# A nanobody against the S1 domain of polyribonucleotide nucleotidyltransferase

The target was the S1 motif domain of *Magnetococcus marinus* polyribonucleotide nucleotidyltransferase.

Target sequence: GQVYEGKVVRITDFGAFVNILPNKDGLVHISQLANRRVQNVTDVVKEGDVVTVKVLDVDRQGRVKLTMK

Starting nanobody, numbered sequentially: DVQLVESGGGLVQPGGSLRLSCAASGRSISDYVVGWFRQAPGKEREFVVAIVLDYAFYDAVSLEGRFTISRDNAKNTVYLQINSLRPEDTAVYYCASIDIWKFRGSLRDESQYYWGQGTLVTVSS

This is the structural model for those sequences.
């Protein structure tokens, strides 16, 4: 549940990668971008945006899953 | 890296169903974008569907109703269930994968994936 302000560094069809700490990026899946169905990631965010995100999960490789909801 | 082996292809009648399997070894399949592409005789290979973190991304609305992608993490395998098979579904079906964190841009971009050898689906006319 940790909350960060992070910068969107990369956009894909399925989500956005957000830098939350030095050398630490997490993924906001498209399903986690808003409290509504989002058709395109770029409808909600663009590269360079600063967004508020919360940590959902950290996998065994230390890869961080994030939400914007 | 992950190694992919497709299976489940064969000869089937129109209206029938098949389940294709894409079994992975080396790394957990859940860490990957896993997609299915197909190549009909004489045609270019085309994107069908991908699964990313339990969500499916289909190439076209017309495919969404007949094709269902799923993942079984215990078996380290991605499945493609194809229902209501039609002659135009005849193709070699390829499983493709790339680490989610290495993925860039479009799911349709074939240049970024690691590829299986393909499995042939033939729908009789």

All structures and binding outcomes here were computed, and none was checked by experiment.

## The target's D13–F14 loop

The first mutant combined F57W and G105E. In the binder's CDR2, F57 had rested against target F14 and I30, while G105 in CDR3 had formed a backbone-to-backbone hydrogen bond with target D13. For this variant, the predicted strength of binding shrank. No reliable pose emerged. Either larger side chain may have crowded the interface, and the starting design remained the incumbent.

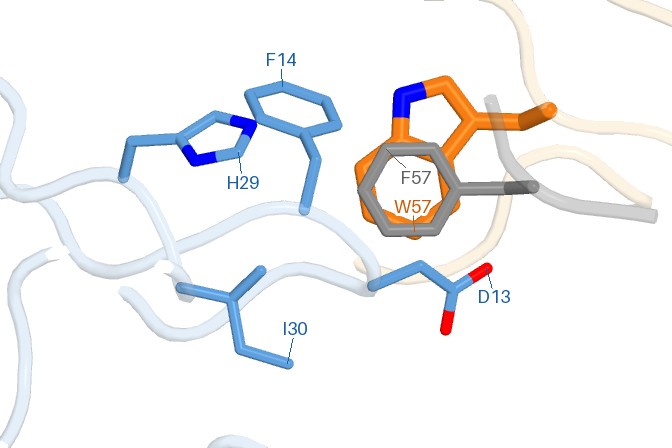
F57W near target D13, F14, H29 and I30, with the old side chain gray, the new one orange and target residues blue. These views use one predicted model apiece and draw its polar contacts as dashes; the discussion ignores those that don't recur across predictions.

S28T and G105I altered a CDR1 serine that had grazed target R60 and the same glycine. Basically, the pair pushed predicted binding downward. The pose was again uncertain. Glycine allows close backbone approach, which a branched isoleucine might obstruct.

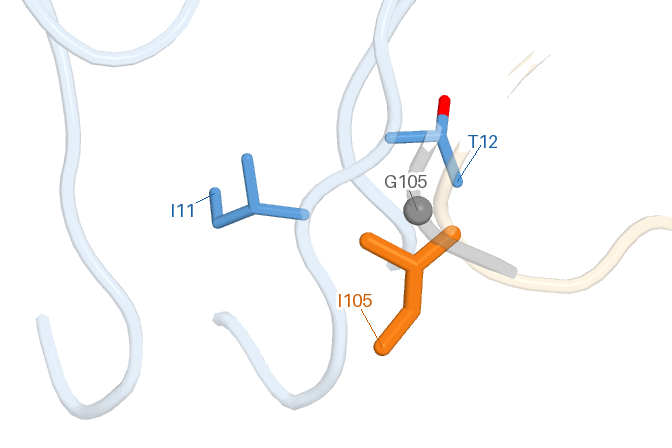
G105I beside target I11 and T12.

## The basic residues and the face around L27

L53E replaced a CDR2 leucine lying against target H29, and R104T removed a CDR3 arginine close to the like-charged target R10. With both introduced, predicted affinity held about steady. E53 kept the H29 contact and formed a salt bridge with target K65, while T104 packed against R10. The cost of desolvating glutamate may have offset these gains, and the incumbent stayed.

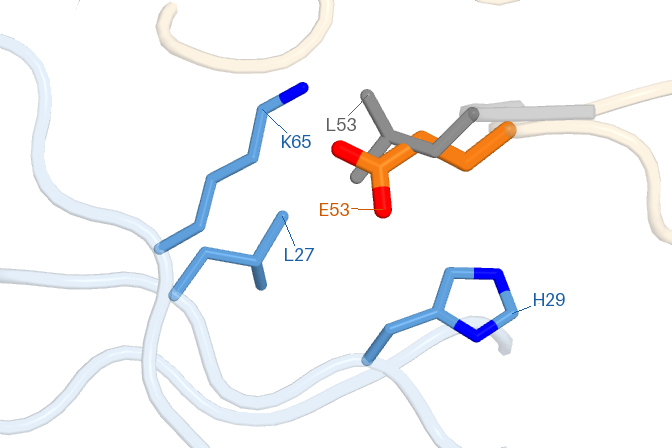
L53E with target L27, H29 and K65.

R104T returned alongside I100M, at a CDR3 isoleucine that had touched target F14. For this mutant, the computed strength of binding grew, making it the incumbent. M100 reached both F14 and target L27, and T104 again met R10. Binder D31 gained a salt bridge to target K65, binder W101 also reached K65, and binder Y55 met target I30. Longer hydrophobic reach and relief of charge repulsion could both have helped.

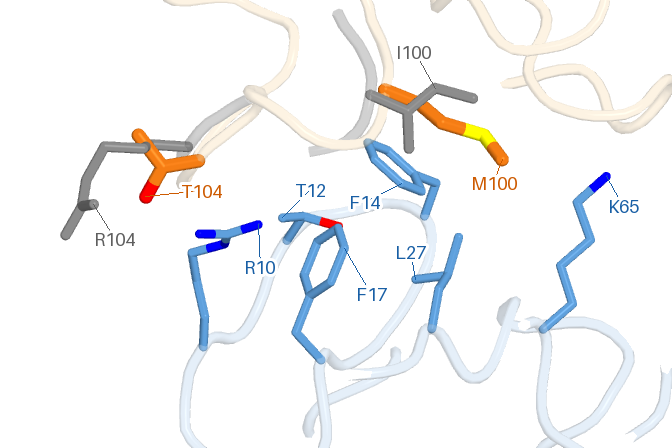
I100M and R104T among target R10, T12, F14, F17, L27 and K65.

## The contacts surrounding F14

The next mutant carried V33A, F103I and L107I. Binder V33 had touched target F14, F103 had covered target T12 and F14, and L107 had lain against target D13. Basically, the trio drove predicted binding downward. A33 had no steady contact and I103 lost T12, although I103 and I107 kept their backbone hydrogen bonds. Thinner hydrophobic cover around F14 was a plausible cause.

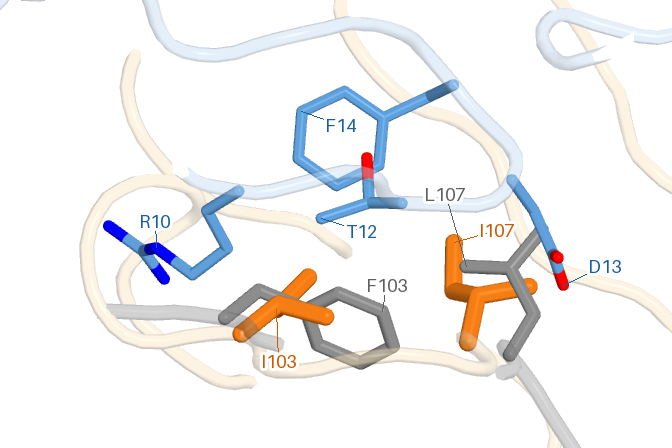
F103I and L107I with target R10, T12, D13 and F14.

F57Y added a hydroxyl to the ring touching target F14 and I30, and D99N neutralized a CDR3 salt bridge to target R63. With these introduced, modelled affinity fell. Y57 exchanged I30 for a hydrogen bond to target H29, and N99 only brushed R63. Binder V52 and L53 lost their H29 contacts and binder D31 its salt bridge, suggesting that one new hydrogen bond could not repay the wider disruption.

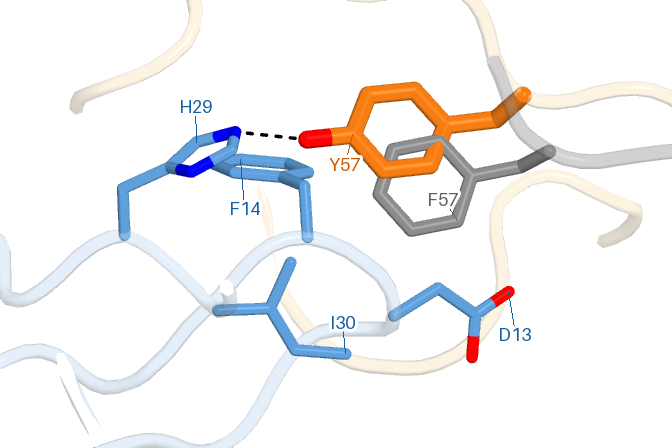
F57Y near target D13, F14, H29 and I30.

D99N was then paired with V52L. The CDR2 valine had packed against target F14 and hydrogen-bonded through its backbone to target H29. For this variant, the predicted strength of binding shrank sharply. No dependable pose was found. Leucine may have fitted poorly, though the lost charge could also have mattered.

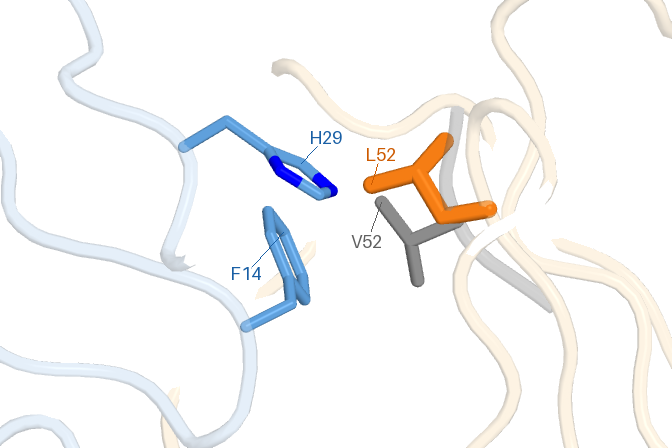
V52L beside target F14 and H29.

## The surface around H29

L53W, I98G and S106T came together. Binder L53 had touched target H29, I98 had lacked a steady contact, and S106 had skimmed target D13. Basically, the set pushed predicted binding upward, and it became the incumbent. W53 spanned target L27, H29 and K65, T106 hydrogen-bonded to D13, and binder L107 reached target F14, while G98 made no steady contact. Binder D99 lost its bridge to target R63, and binder D31 switched from K65 to R63. The broad indole probably suited this surface, but its contribution was not isolated.

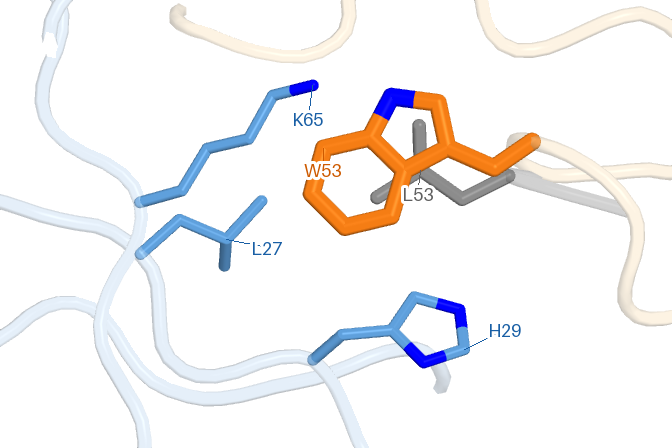
L53W with target L27, H29 and K65.

D31G and Y55G removed the CDR1 salt bridge to target R63 and a CDR2 ring resting on target H29 and I30. With both introduced, predicted affinity fell steeply. The glycines barely reached R63 and H29, respectively. Binder D99 recovered its bridge to R63, apparently too little to offset the lost packing and added flexibility.

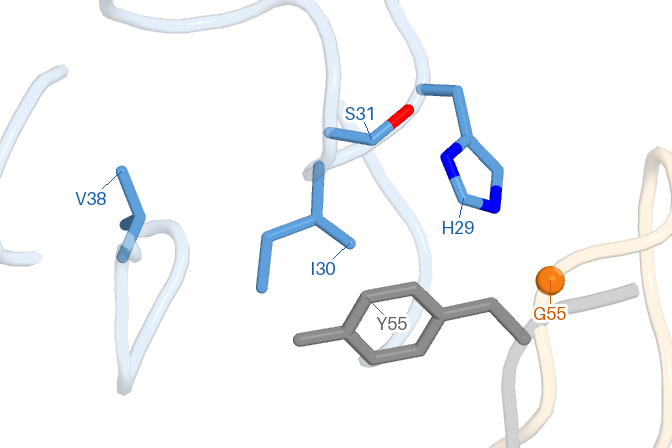
Y55G near target H29, I30, S31 and V38.

## The edge from R10 to F14

V52P and T104V changed binder residues that had packed against target F14 and R10, respectively. For this mutant, the computed strength of binding shrank greatly. Both contacts survived, so they did not explain the result. Proline may have strained CDR2, or the threonine hydroxyl may have been needed.

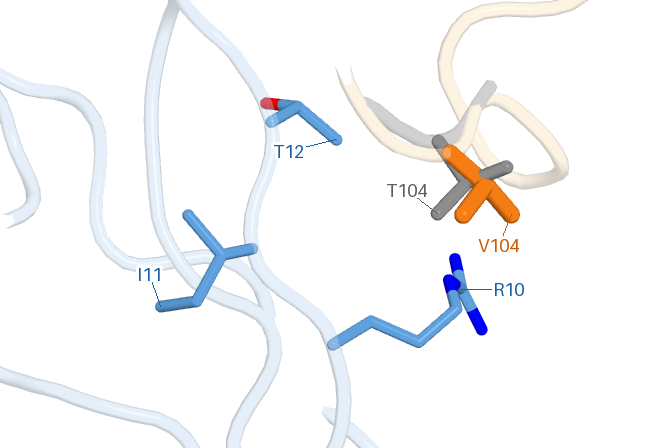
T104V beside target R10, I11 and T12.

G105K and T106I followed. In the incumbent, G105 had made backbone hydrogen bonds with target I11 and D13, and T106 had hydrogen-bonded to D13. Basically, the pair sent predicted binding far downward. K105 merely grazed target T12, and I106 touched D13 without bonding to it. Losing this polar pairing probably loosened CDR3.

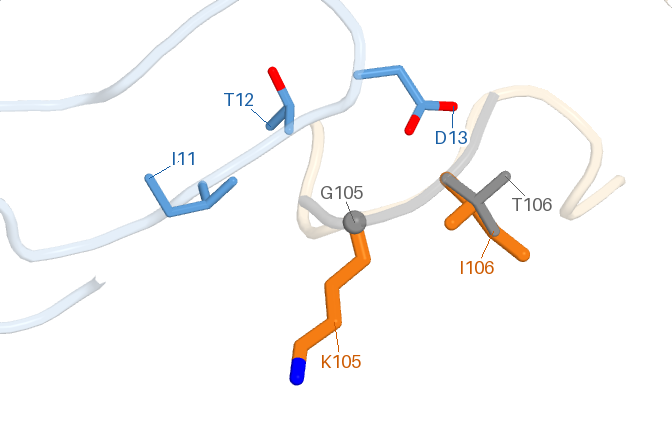
G105K and T106I with target I11, T12 and D13.

D31V and G105L placed hydrophobic side chains at the salt bridge to target R63 and at the glycine paired with target I11 and D13. With these introduced, expected affinity fell markedly. The model gave no trustworthy pose. Every replacement of G105 had fared badly, suggesting little room there, although each came with another substitution.

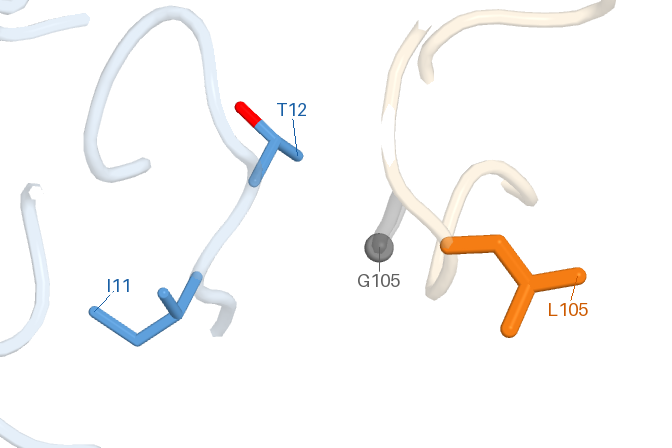
G105L beside target I11 and T12.

## The hydrophobic patch and its rim

Another mutant combined V52W, M100Q and K102S. Binder V52 had touched target F14, M100 had touched F14 and target L27, and K102 had barely met target R10. For this variant, the predicted strength of binding shrank severely. W52 reached F14, L27 and target H29, but binder Q100 and W53 lost L27, binder V33 lost F14, and binder D99 replaced D31 at target R63. S102 stayed peripheral. The bulky ring may have displaced its neighbors, while glutamine brought polarity to a hydrophobic patch.

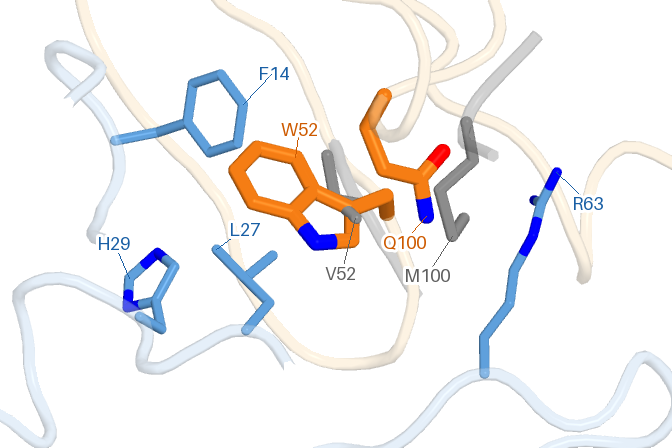
V52W and M100Q with target F14, L27, H29 and R63, the old binder laid onto the new pose.

T106H and L107R altered the hydrogen bond to target D13 and the leucine covering D13 and target F14. Basically, they pushed modelled binding steeply downward. No credible pose resulted. Although arginine could in principle pair with aspartate, this rim seemed to prefer a small hydroxyl group followed by a hydrophobic residue.

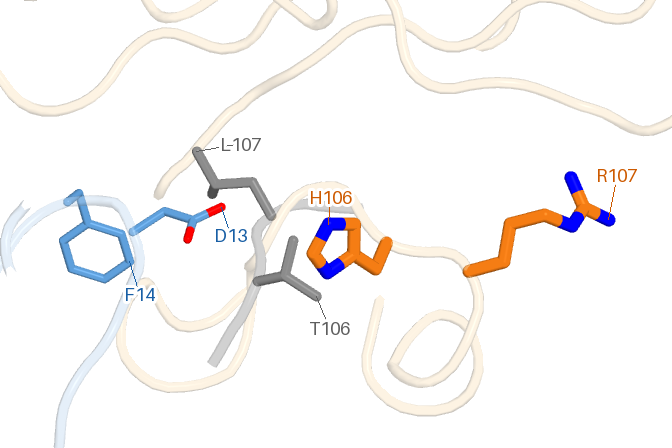
L107R and T106H near target D13 and F14, the variant laid onto the earlier design's pose.

Y32H changed a CDR1 residue without steady target contact, and L107F changed that same leucine over target D13 and F14. With both introduced, predicted affinity rose, and this mutant became the incumbent. F107 kept the leucine's contacts and backbone hydrogen bond, H32 remained unengaged, and binder M100 lost target L27. The contacts offered no clear explanation, though aromatic packing against F14 was plausible.

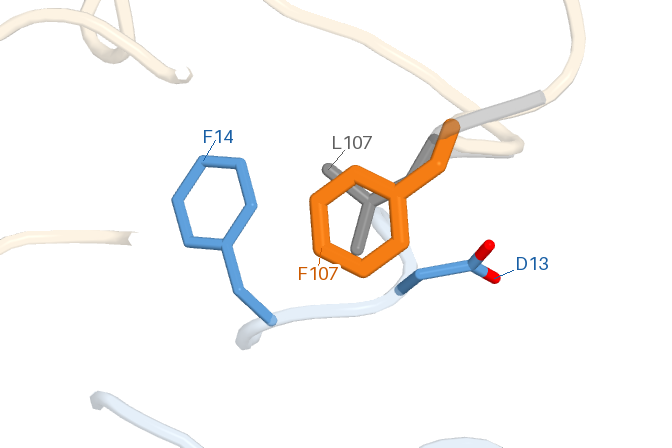
L107F beside target D13 and F14.

V33F, F57I and T104N were introduced together. Binder V33 and F57 had flanked target F14, with F57 also touching target I30, and T104 had rested against target R10. For this mutant, the computed strength of binding shrank drastically. No pose could be trusted. Adding a ring at one site and removing one at another may have spoiled the fit around F14.

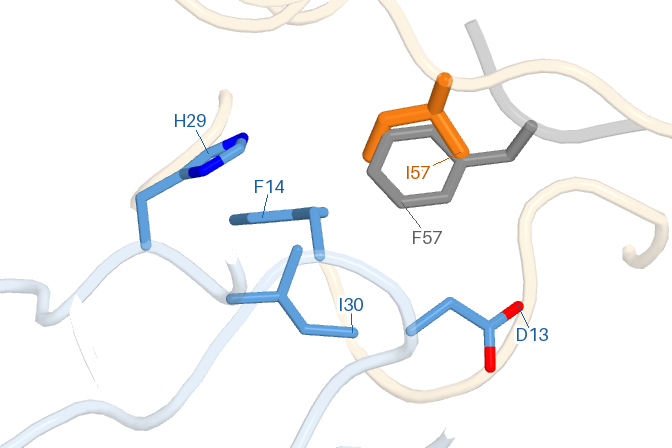
F57I near target D13, F14, H29 and I30.

M100I and T106S restored starting residues at the contact with target F14 and the hydrogen bond to target D13. Basically, they moved predicted binding almost nowhere. Both interactions persisted, and binder W101 regained target K65. These conservative alternatives appeared adequate in this background, and the incumbent stayed.

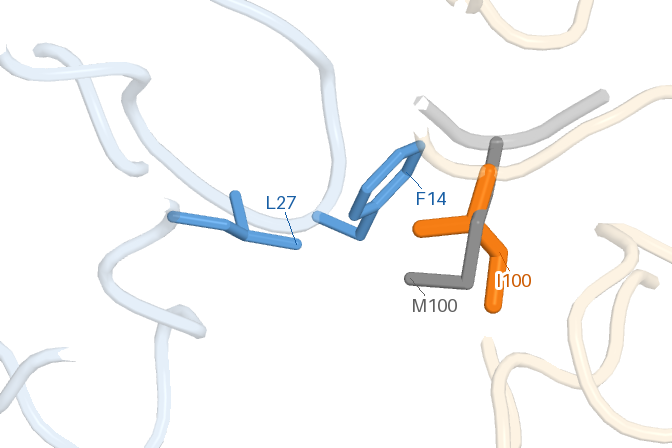
M100I with target F14 and L27.

## What the target asked of a binder

The best design carried Y32H, L53W, I98G, I100M, R104T, S106T and L107F. Its modelled interface was confident, and it was predicted to bind far better than the start.

Final sequence: DVQLVESGGGLVQPGGSLRLSCAASGRSISDHVVGWFRQAPGKEREFVVAIVWDYAFYDAVSLEGRFTISRDNAKNTVYLQINSLRPEDTAVYYCASGDMWKFTGTFRDESQYYWGQGTLVTVSS

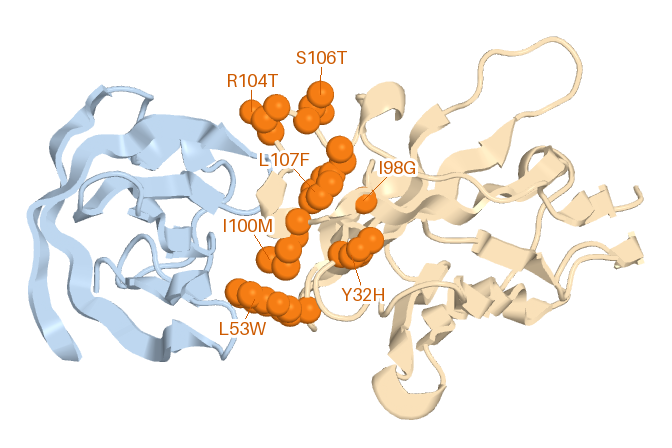
The final complex, with the target pale blue, the binder pale orange and side chains differing from the start as orange spheres.

The predictions favored a hydrophobic enclosure for target F14, built from binder valines at 33 and 52, phenylalanines at 57, 103 and 107, and methionine or isoleucine at 100. They favored broad aromatics nearby: binder W53 across target L27, H29 and K65, and binder Y55 against target H29 and S31. Binder W101, never varied, lay against target F17, L27, R63 and V64.

At the polar edge, they favored glycine at binder 105 for backbone pairing with target I11 and D13, threonine or serine at 106 for D13, threonine at 104 beside target R10, and an acidic partner, here binder D31, for target R63.

Although substitutions were always tested in combination, the predictions argued against any side chain at 105, replacing V52, stripping the aromatic rings, or placing strongly polar residues against target F14.